# Antibody Fv against a Kitasatospora acyl carrier protein: substitution rounds

A single tryptophan marks the site on this acyl carrier protein from Kitasatospora, with helix and loop residues around it. Acyl carrier proteins shuttle growing acyl chains between enzymes. The structures and the outcomes below are both computed: a model's judgement of each predicted complex sets the label, and no binding experiment is involved.

Target (possibly one domain of the protein): MSDRTAVATAPQTTEQIRGWLLDRVAHYLGRPSADLAGHLPLSGYGRESVYTFALCADIERVLRVPVHPTVIWNIDTVDGLAAYLGFRSARR

Starting Fv, heavy then light: VH: EVKLQQSGAELARPGTSVKLSCKASGYDFLEHSIQWIKQRPGQGLEWIGAVHPAVGTTRFSQKFKGKATLTADKSSSTAYMQLSSLSSEDSAVYFCARDSYNFFRPTDSKWDYWGQGTSVTVSA VL: DIVMTQSQKFMSTSIGDRVSITCKASQNILSFLAWYQQKPGQSPKLLIYSATTRDTGVPDRFIGSESGTDFTLTISNMQSEDLADYFCQQNYGSHRAFGAGTKLELK

A model of the two together, with the target as the first chain:
């Protein structure tokens, strides 16, 4: 991408990834992001089938990191996923 | 290769705590989660929870929240489960198992290796 | 809360028989189901994962199948070493659950 300064770019830091994940999960659940806490289990909000596969697709599309649903289910918090994805992205 | 070696049998009094260990070898401990499973004599398997050593997060069956605490020690490649406020219903064999899914090099997800089990007996 | 139901607690069988053990999920779990074998005093052994895939070293006589929320482990040509407890396990979502188990016994 040759024009990086004019538009919002994909999240790159763990903090940016965390905020992005909160927004994506809030979107899939149809809830305000203020209702979500990054340290609480995603499974506690219910509707795992609604967000899990969509979130995996968005992570691969936006962060270029393939993620199997098993990762979402095993880590089960936005904070943990952000740390994991920050680590995965840095290893590239 | 891959091996999960569990700590020895425990005899405990009601109301006390025990801490069980599951030492992993033959693979990168940080790249795979460890599951914990309970089996009372003559009964089936109950999932307790899991720990992801690299991220440090844990998951629990609702039944075991407040009963079990799961931790992992990177330097010794050992997962731990502490059982609190023991009662006779906690008398069981406890297994650890590895999820084969590699969080950094995606693979199939299956529980391919199990520890030998640790017997816990809570006496009246 | 996904419940896995193995309705048959015991099954009597003979060497050489075809035996089918069933397991029903309380909701759609796609193919996120495993089968385990357990003999007395031993740890469970993985047989089938992803509903139909045999783990390495598992004999061809162990066959996993699925239809909707119904899952079946079939043992063709039952052998004496197949006498054991069999558990299904769902691994859909963040939680795990086992069926109550089915014990195969000789007639």

Residues are numbered sequentially along each chain. The tryptophan is target W73. In the starting model, light F32, Y92 and S94 pack on it, while the side chain of heavy R59 hydrogen-bonds to its backbone. Heavy V55, Y101, F103 and F104 cover neighboring, largely hydrophobic ground from H68 to F87. Each round changes the reference, meaning the best design so far.

## 1. Heavy D99E

This CDR-H3 substitution scores far above the starting design and becomes the reference. D99 makes only slight contact with target N74; E99 hydrogen-bonds to N74 and packs on T70. The likely reason is length, since glutamate keeps the acid but reaches further. Elsewhere, heavy D28 gains a salt bridge with target R91, while heavy F103 gives up its packing on V71 and N74.

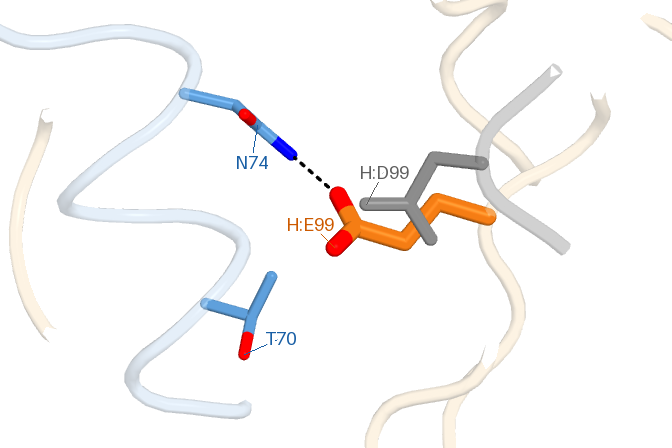
Close-up of heavy D99E, with the old side chain in gray, the new one in orange, and target residues T70 and N74 in blue. The close-ups each come from a single predicted structure, whose polar contacts are dashed; the description keeps to bonds found in a majority of the models.

## 2. Light Y92L

In CDR-L3, Y92L is predicted to be neutral, so the reference stays. Tyrosine packs on target S49 and W73, and leucine packs on the same pair. Leucine probably supplies enough hydrophobic surface to stand in for the aromatic ring here.

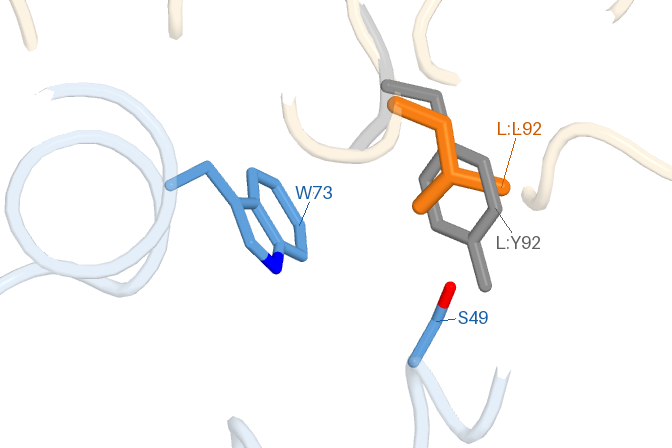
Close-up of light Y92L with target residues S49 and W73.

## 3. Heavy A54P

A54P, in CDR-H2, is expected to hurt binding badly, and the reference is kept. A54 packs on target F87; P54 touches both F87 and Y84, so the local contacts do not explain the drop. Losses appear elsewhere: heavy Q35 no longer hydrogen-bonds to N74, and heavy S109 no longer packs on T70. The bulkier proline may disturb the fit around it.

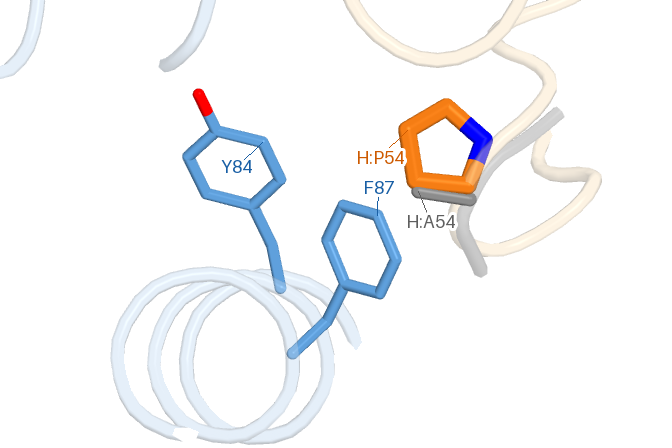
Close-up of heavy A54P with target residues Y84 and F87.

## 4. Heavy E99L

Returning to position 99 in CDR-H3, E99L falls far below the reference, which does not change. E99 packs on target T70 and hydrogen-bonds to N74. With leucine, the model no longer settles on a trustworthy complex, so no new contacts can be read. Leucine is a fair size but cannot hydrogen-bond through its side chain, which probably leaves N74 unsatisfied.

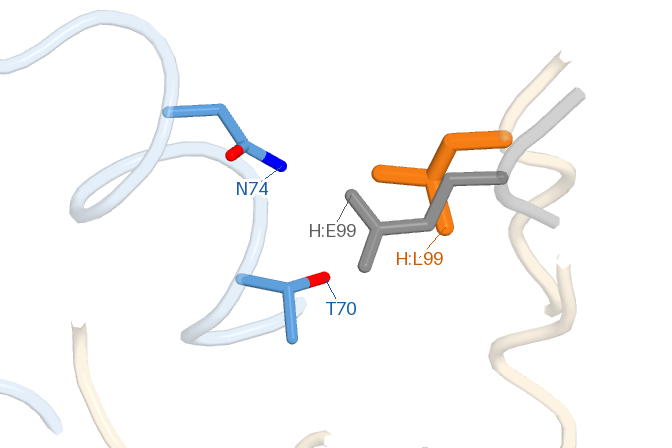
Close-up of heavy E99L with target residues T70 and N74.

## 5. Heavy E31K

The predicted effect of this CDR-H1 substitution is strongly negative, and the reference stands. E31 forms a salt bridge with target R91. Lysine reverses the charge, so attraction probably turns into repulsion. The variant's own placement is too uncertain to interpret.

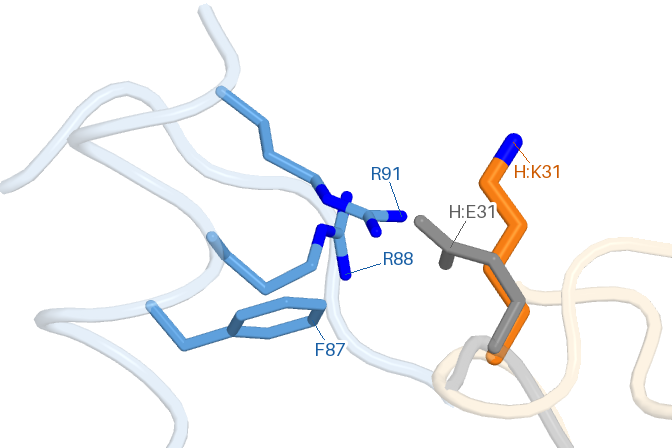
Close-up of heavy E31K, laid onto the earlier design's pose, with target residues F87, R88 and R91.

## 6. Light F32Y

F32Y, in CDR-L1, is a better predicted binder than the reference and replaces it. Both side chains pack on target F53 and W73, and light Y92 loses its contact with S49. The listed contacts therefore do not explain the gain. Tyrosine keeps the aromatic ring and adds a polar hydroxyl, which may suit the edge of this site.

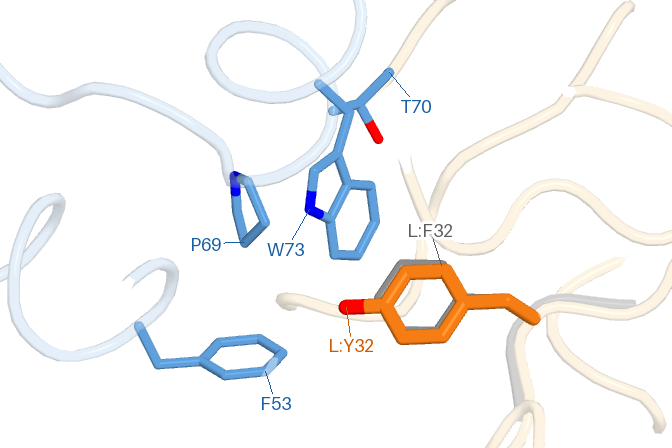
Close-up of light F32Y with target residues F53, P69, T70 and W73.

## 7. Light G93W

At position 93 in CDR-L3, tryptophan scores below the reference, so glycine is retained. G93 only grazes target E48 and W73, whereas W93 packs on S43, S49 and W73. More contact does not bring a better prediction here; the large ring system may be too bulky for the space.

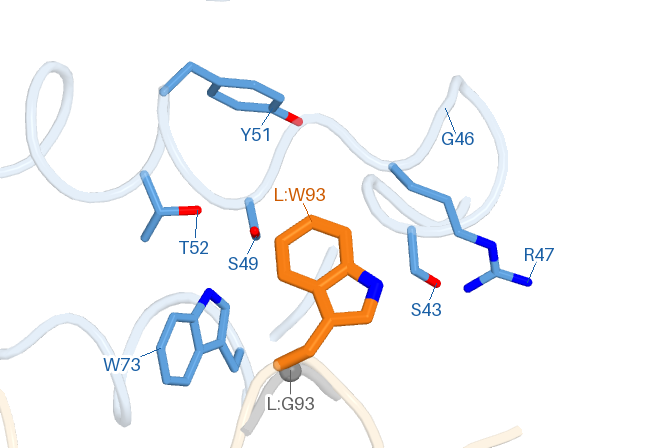
Close-up of light G93W with target residues S43, G46, R47, S49, Y51, T52 and W73.

## 8. Light S94D

S94D, also in CDR-L3, is predicted to impair binding severely, and serine remains in the reference. S94 hydrogen-bonds to target S43. No dependable placement emerges for aspartate. The starting model puts this position beside target E48, so a second acid there probably brings repulsion.

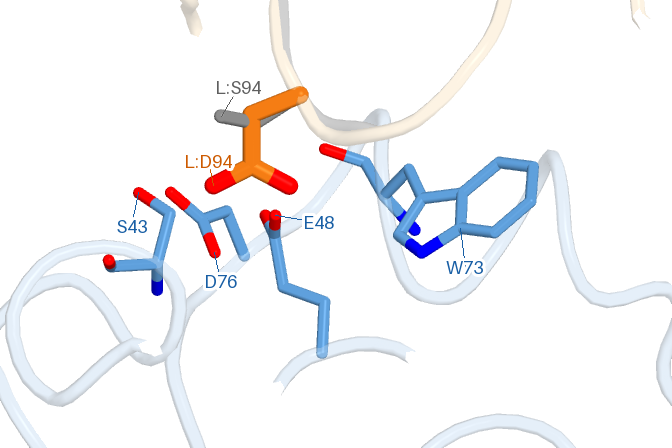
Close-up of light S94D, laid onto the earlier design's pose, with target residues S43, E48, W73 and D76.

## 9. Heavy V55L

This small change in CDR-H2 lands far below the reference, which carries on unchanged. V55 packs on target I75, A83 and Y84. Leucine is just as hydrophobic in character but larger, and the model cannot confidently dock the variant. The pocket is probably too snug for the extra bulk.

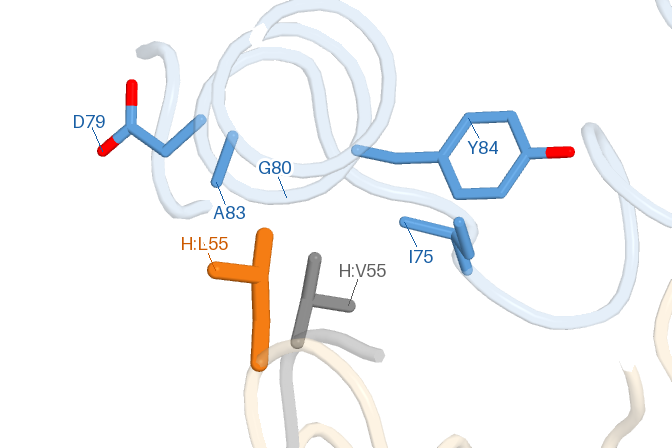
Close-up of heavy V55L, laid onto the earlier design's pose, with target residues I75, D79, G80, A83 and Y84.

## 10. Heavy R59Y

R59Y, in CDR-H2, makes a poorer predicted binder, and arginine stays in the reference. R59 packs on target N74 and D76 and forms a salt bridge with D76. Y59 still packs on N74 and gains a hydrogen bond to it, but loses D76 altogether. Tyrosine has no positive charge to offer that acid, which plausibly accounts for the decline.

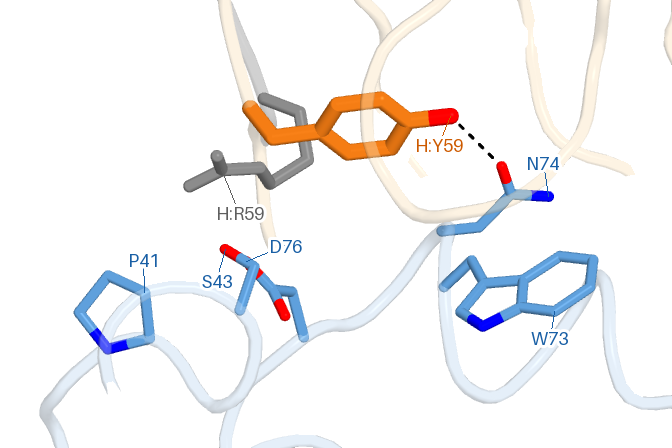
Close-up of heavy R59Y with target residues P41, S43, W73, N74 and D76.

## 11. Heavy Y101H

Histidine at this CDR-H3 position is expected to hurt binding, so the reference holds. Y101 packs on target H68, T70 and V71; H101 keeps only H68. Heavy E99 also stops packing on T70, and heavy S109 loses its hydrogen bond there. The smaller, more polar ring probably covers this patch less well.

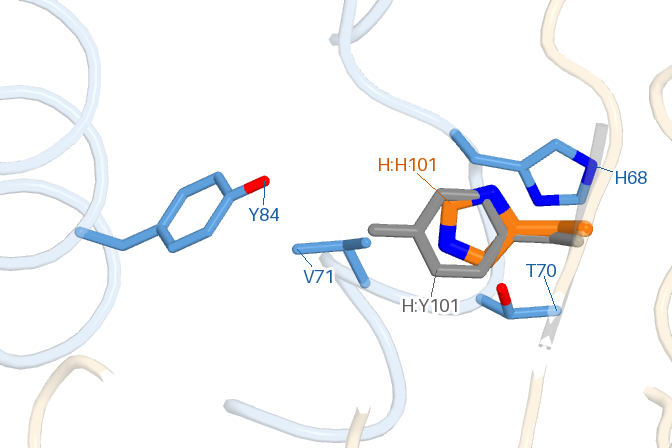
Close-up of heavy Y101H with target residues H68, T70, V71 and Y84.

## 12. Heavy E99A

E99A scores far below the reference, and glutamate is kept. Alanine removes the side chain that packs on target T70 and hydrogen-bonds to N74, and the predicted complex becomes unreliable. Alanine has neither the reach nor the polar group, so both interactions are probably lost.

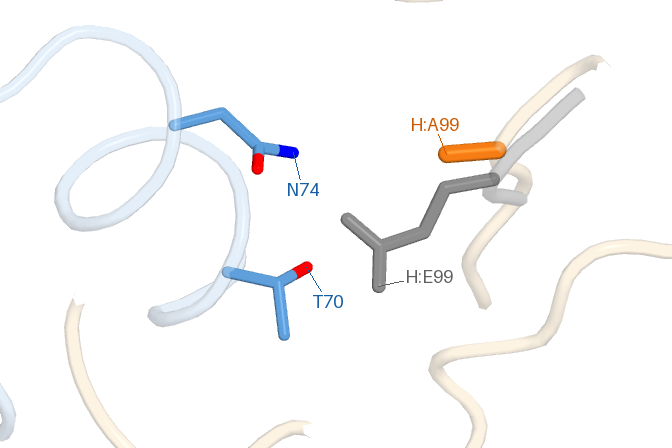
Close-up of heavy E99A with target residues T70 and N74.

## 13. Light S94E

Glutamate at position 94 in CDR-L3 has a strongly negative predicted effect, leaving the reference as it was. S94 hydrogen-bonds to target S43, but the model offers no firm position for E94. As with aspartate, an acid close to target E48 is probably unwelcome, and the longer side chain does not rescue it.

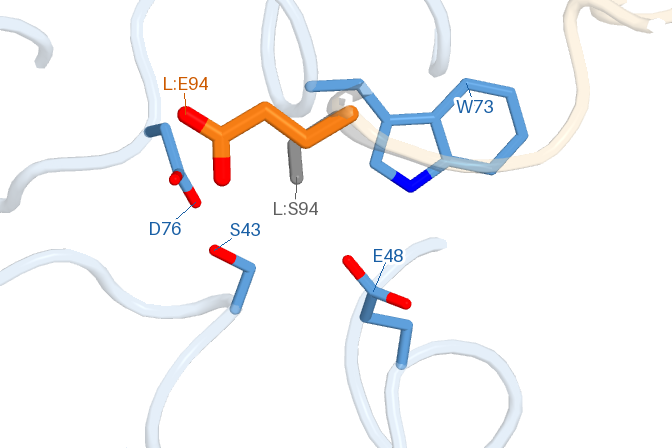
Close-up of light S94E, laid onto the earlier design's pose, with target residues S43, E48, W73 and D76.

## 14. Light G93L

G93L is predicted to improve binding and becomes the new reference. G93 has only marginal contact with target E48 and W73; L93 packs on both and on S49. Some contacts lapse in exchange: heavy Y101 leaves T70, and light L30 and Y32 leave F53. A mid-sized hydrophobic side chain probably fills this spot without the bulk of tryptophan.

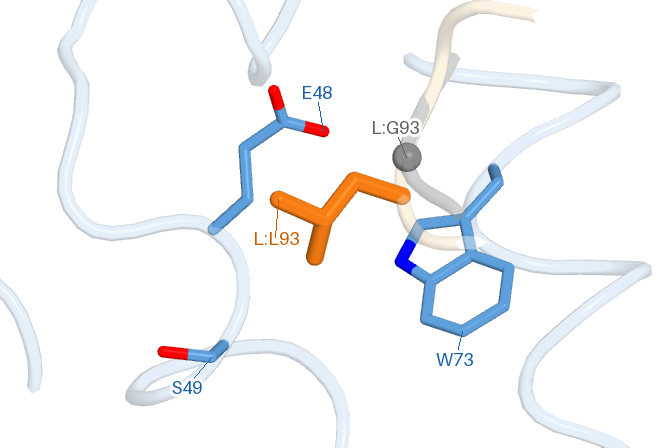
Close-up of light G93L with target residues E48, S49 and W73.

## 15. Light L93F

Phenylalanine at position 93 scores far below the reference, so leucine stays. L93 packs on target E48, S49 and W73, while F93 keeps only E48. Heavy R59 gains a salt bridge with D76 but loses its hydrogen bonds to N74 and its packing on W73. The flat, larger ring probably fits less well than leucine.

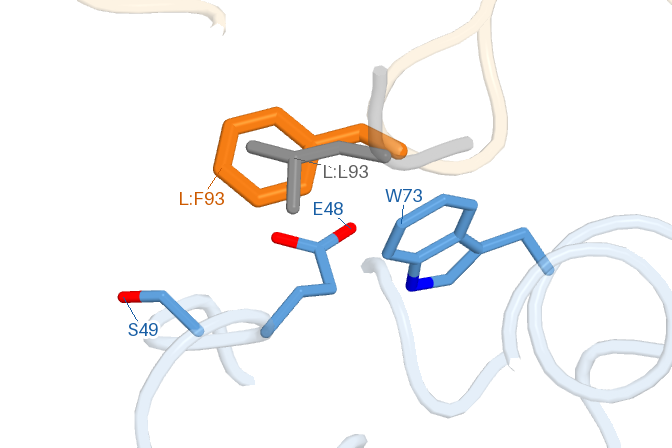
Close-up of light L93F with target residues E48, S49 and W73.

## The resulting design

The overall best carries heavy D99E plus light F32Y plus light G93L, and its computed score is far above the start.

Final Fv, heavy then light: VH: EVKLQQSGAELARPGTSVKLSCKASGYDFLEHSIQWIKQRPGQGLEWIGAVHPAVGTTRFSQKFKGKATLTADKSSSTAYMQLSSLSSEDSAVYFCARESYNFFRPTDSKWDYWGQGTSVTVSA VL: DIVMTQSQKFMSTSIGDRVSITCKASQNILSYLAWYQQKPGQSPKLLIYSATTRDTGVPDRFIGSESGTDFTLTISNMQSEDLADYFCQQNYLSHRAFGAGTKLELK

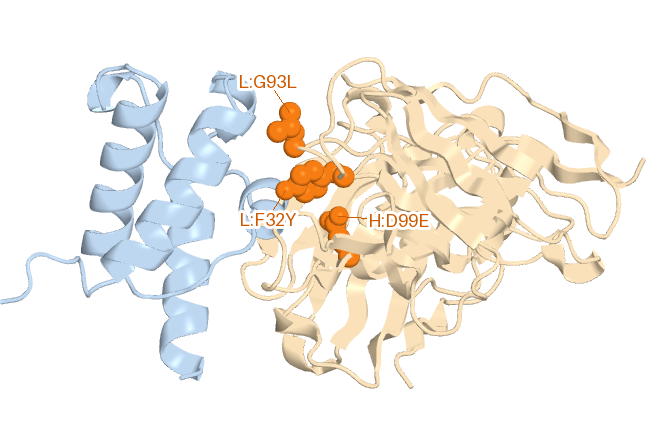
The whole final complex, target in pale blue and binder in pale orange, with side chains that differ from the start as orange spheres.

## What this target wants from a binder

Around target W73, the predictions favor a light chain with tyrosine at 32 and leucine at 93. Position 92 tolerates tyrosine or leucine. At 93, tryptophan does worse than glycine and phenylalanine far worse than leucine, so large aromatic side chains are best avoided there. Position 94 favors small, neutral serine; both acids fail beside target E48.

On the heavy chain, glutamate at 99 is favored for reaching T70 and N74. Aspartate, leucine and alanine all do much worse, although these comparisons cannot separate the value of its charge from that of its hydrogen bonding. Acidic E31 suits target R91, and lysine there should be avoided. Arginine at 59 suits N74 and D76 better than tyrosine does, while tyrosine at 101 covers the H68 to V71 patch better than histidine.

CDR-H2 leaves little room for change where it meets I75, A83, Y84 and F87: the predictions favor valine at 55 over leucine and alanine at 54 over proline. Across the site, matching charge and size matters more than simply adding contacts.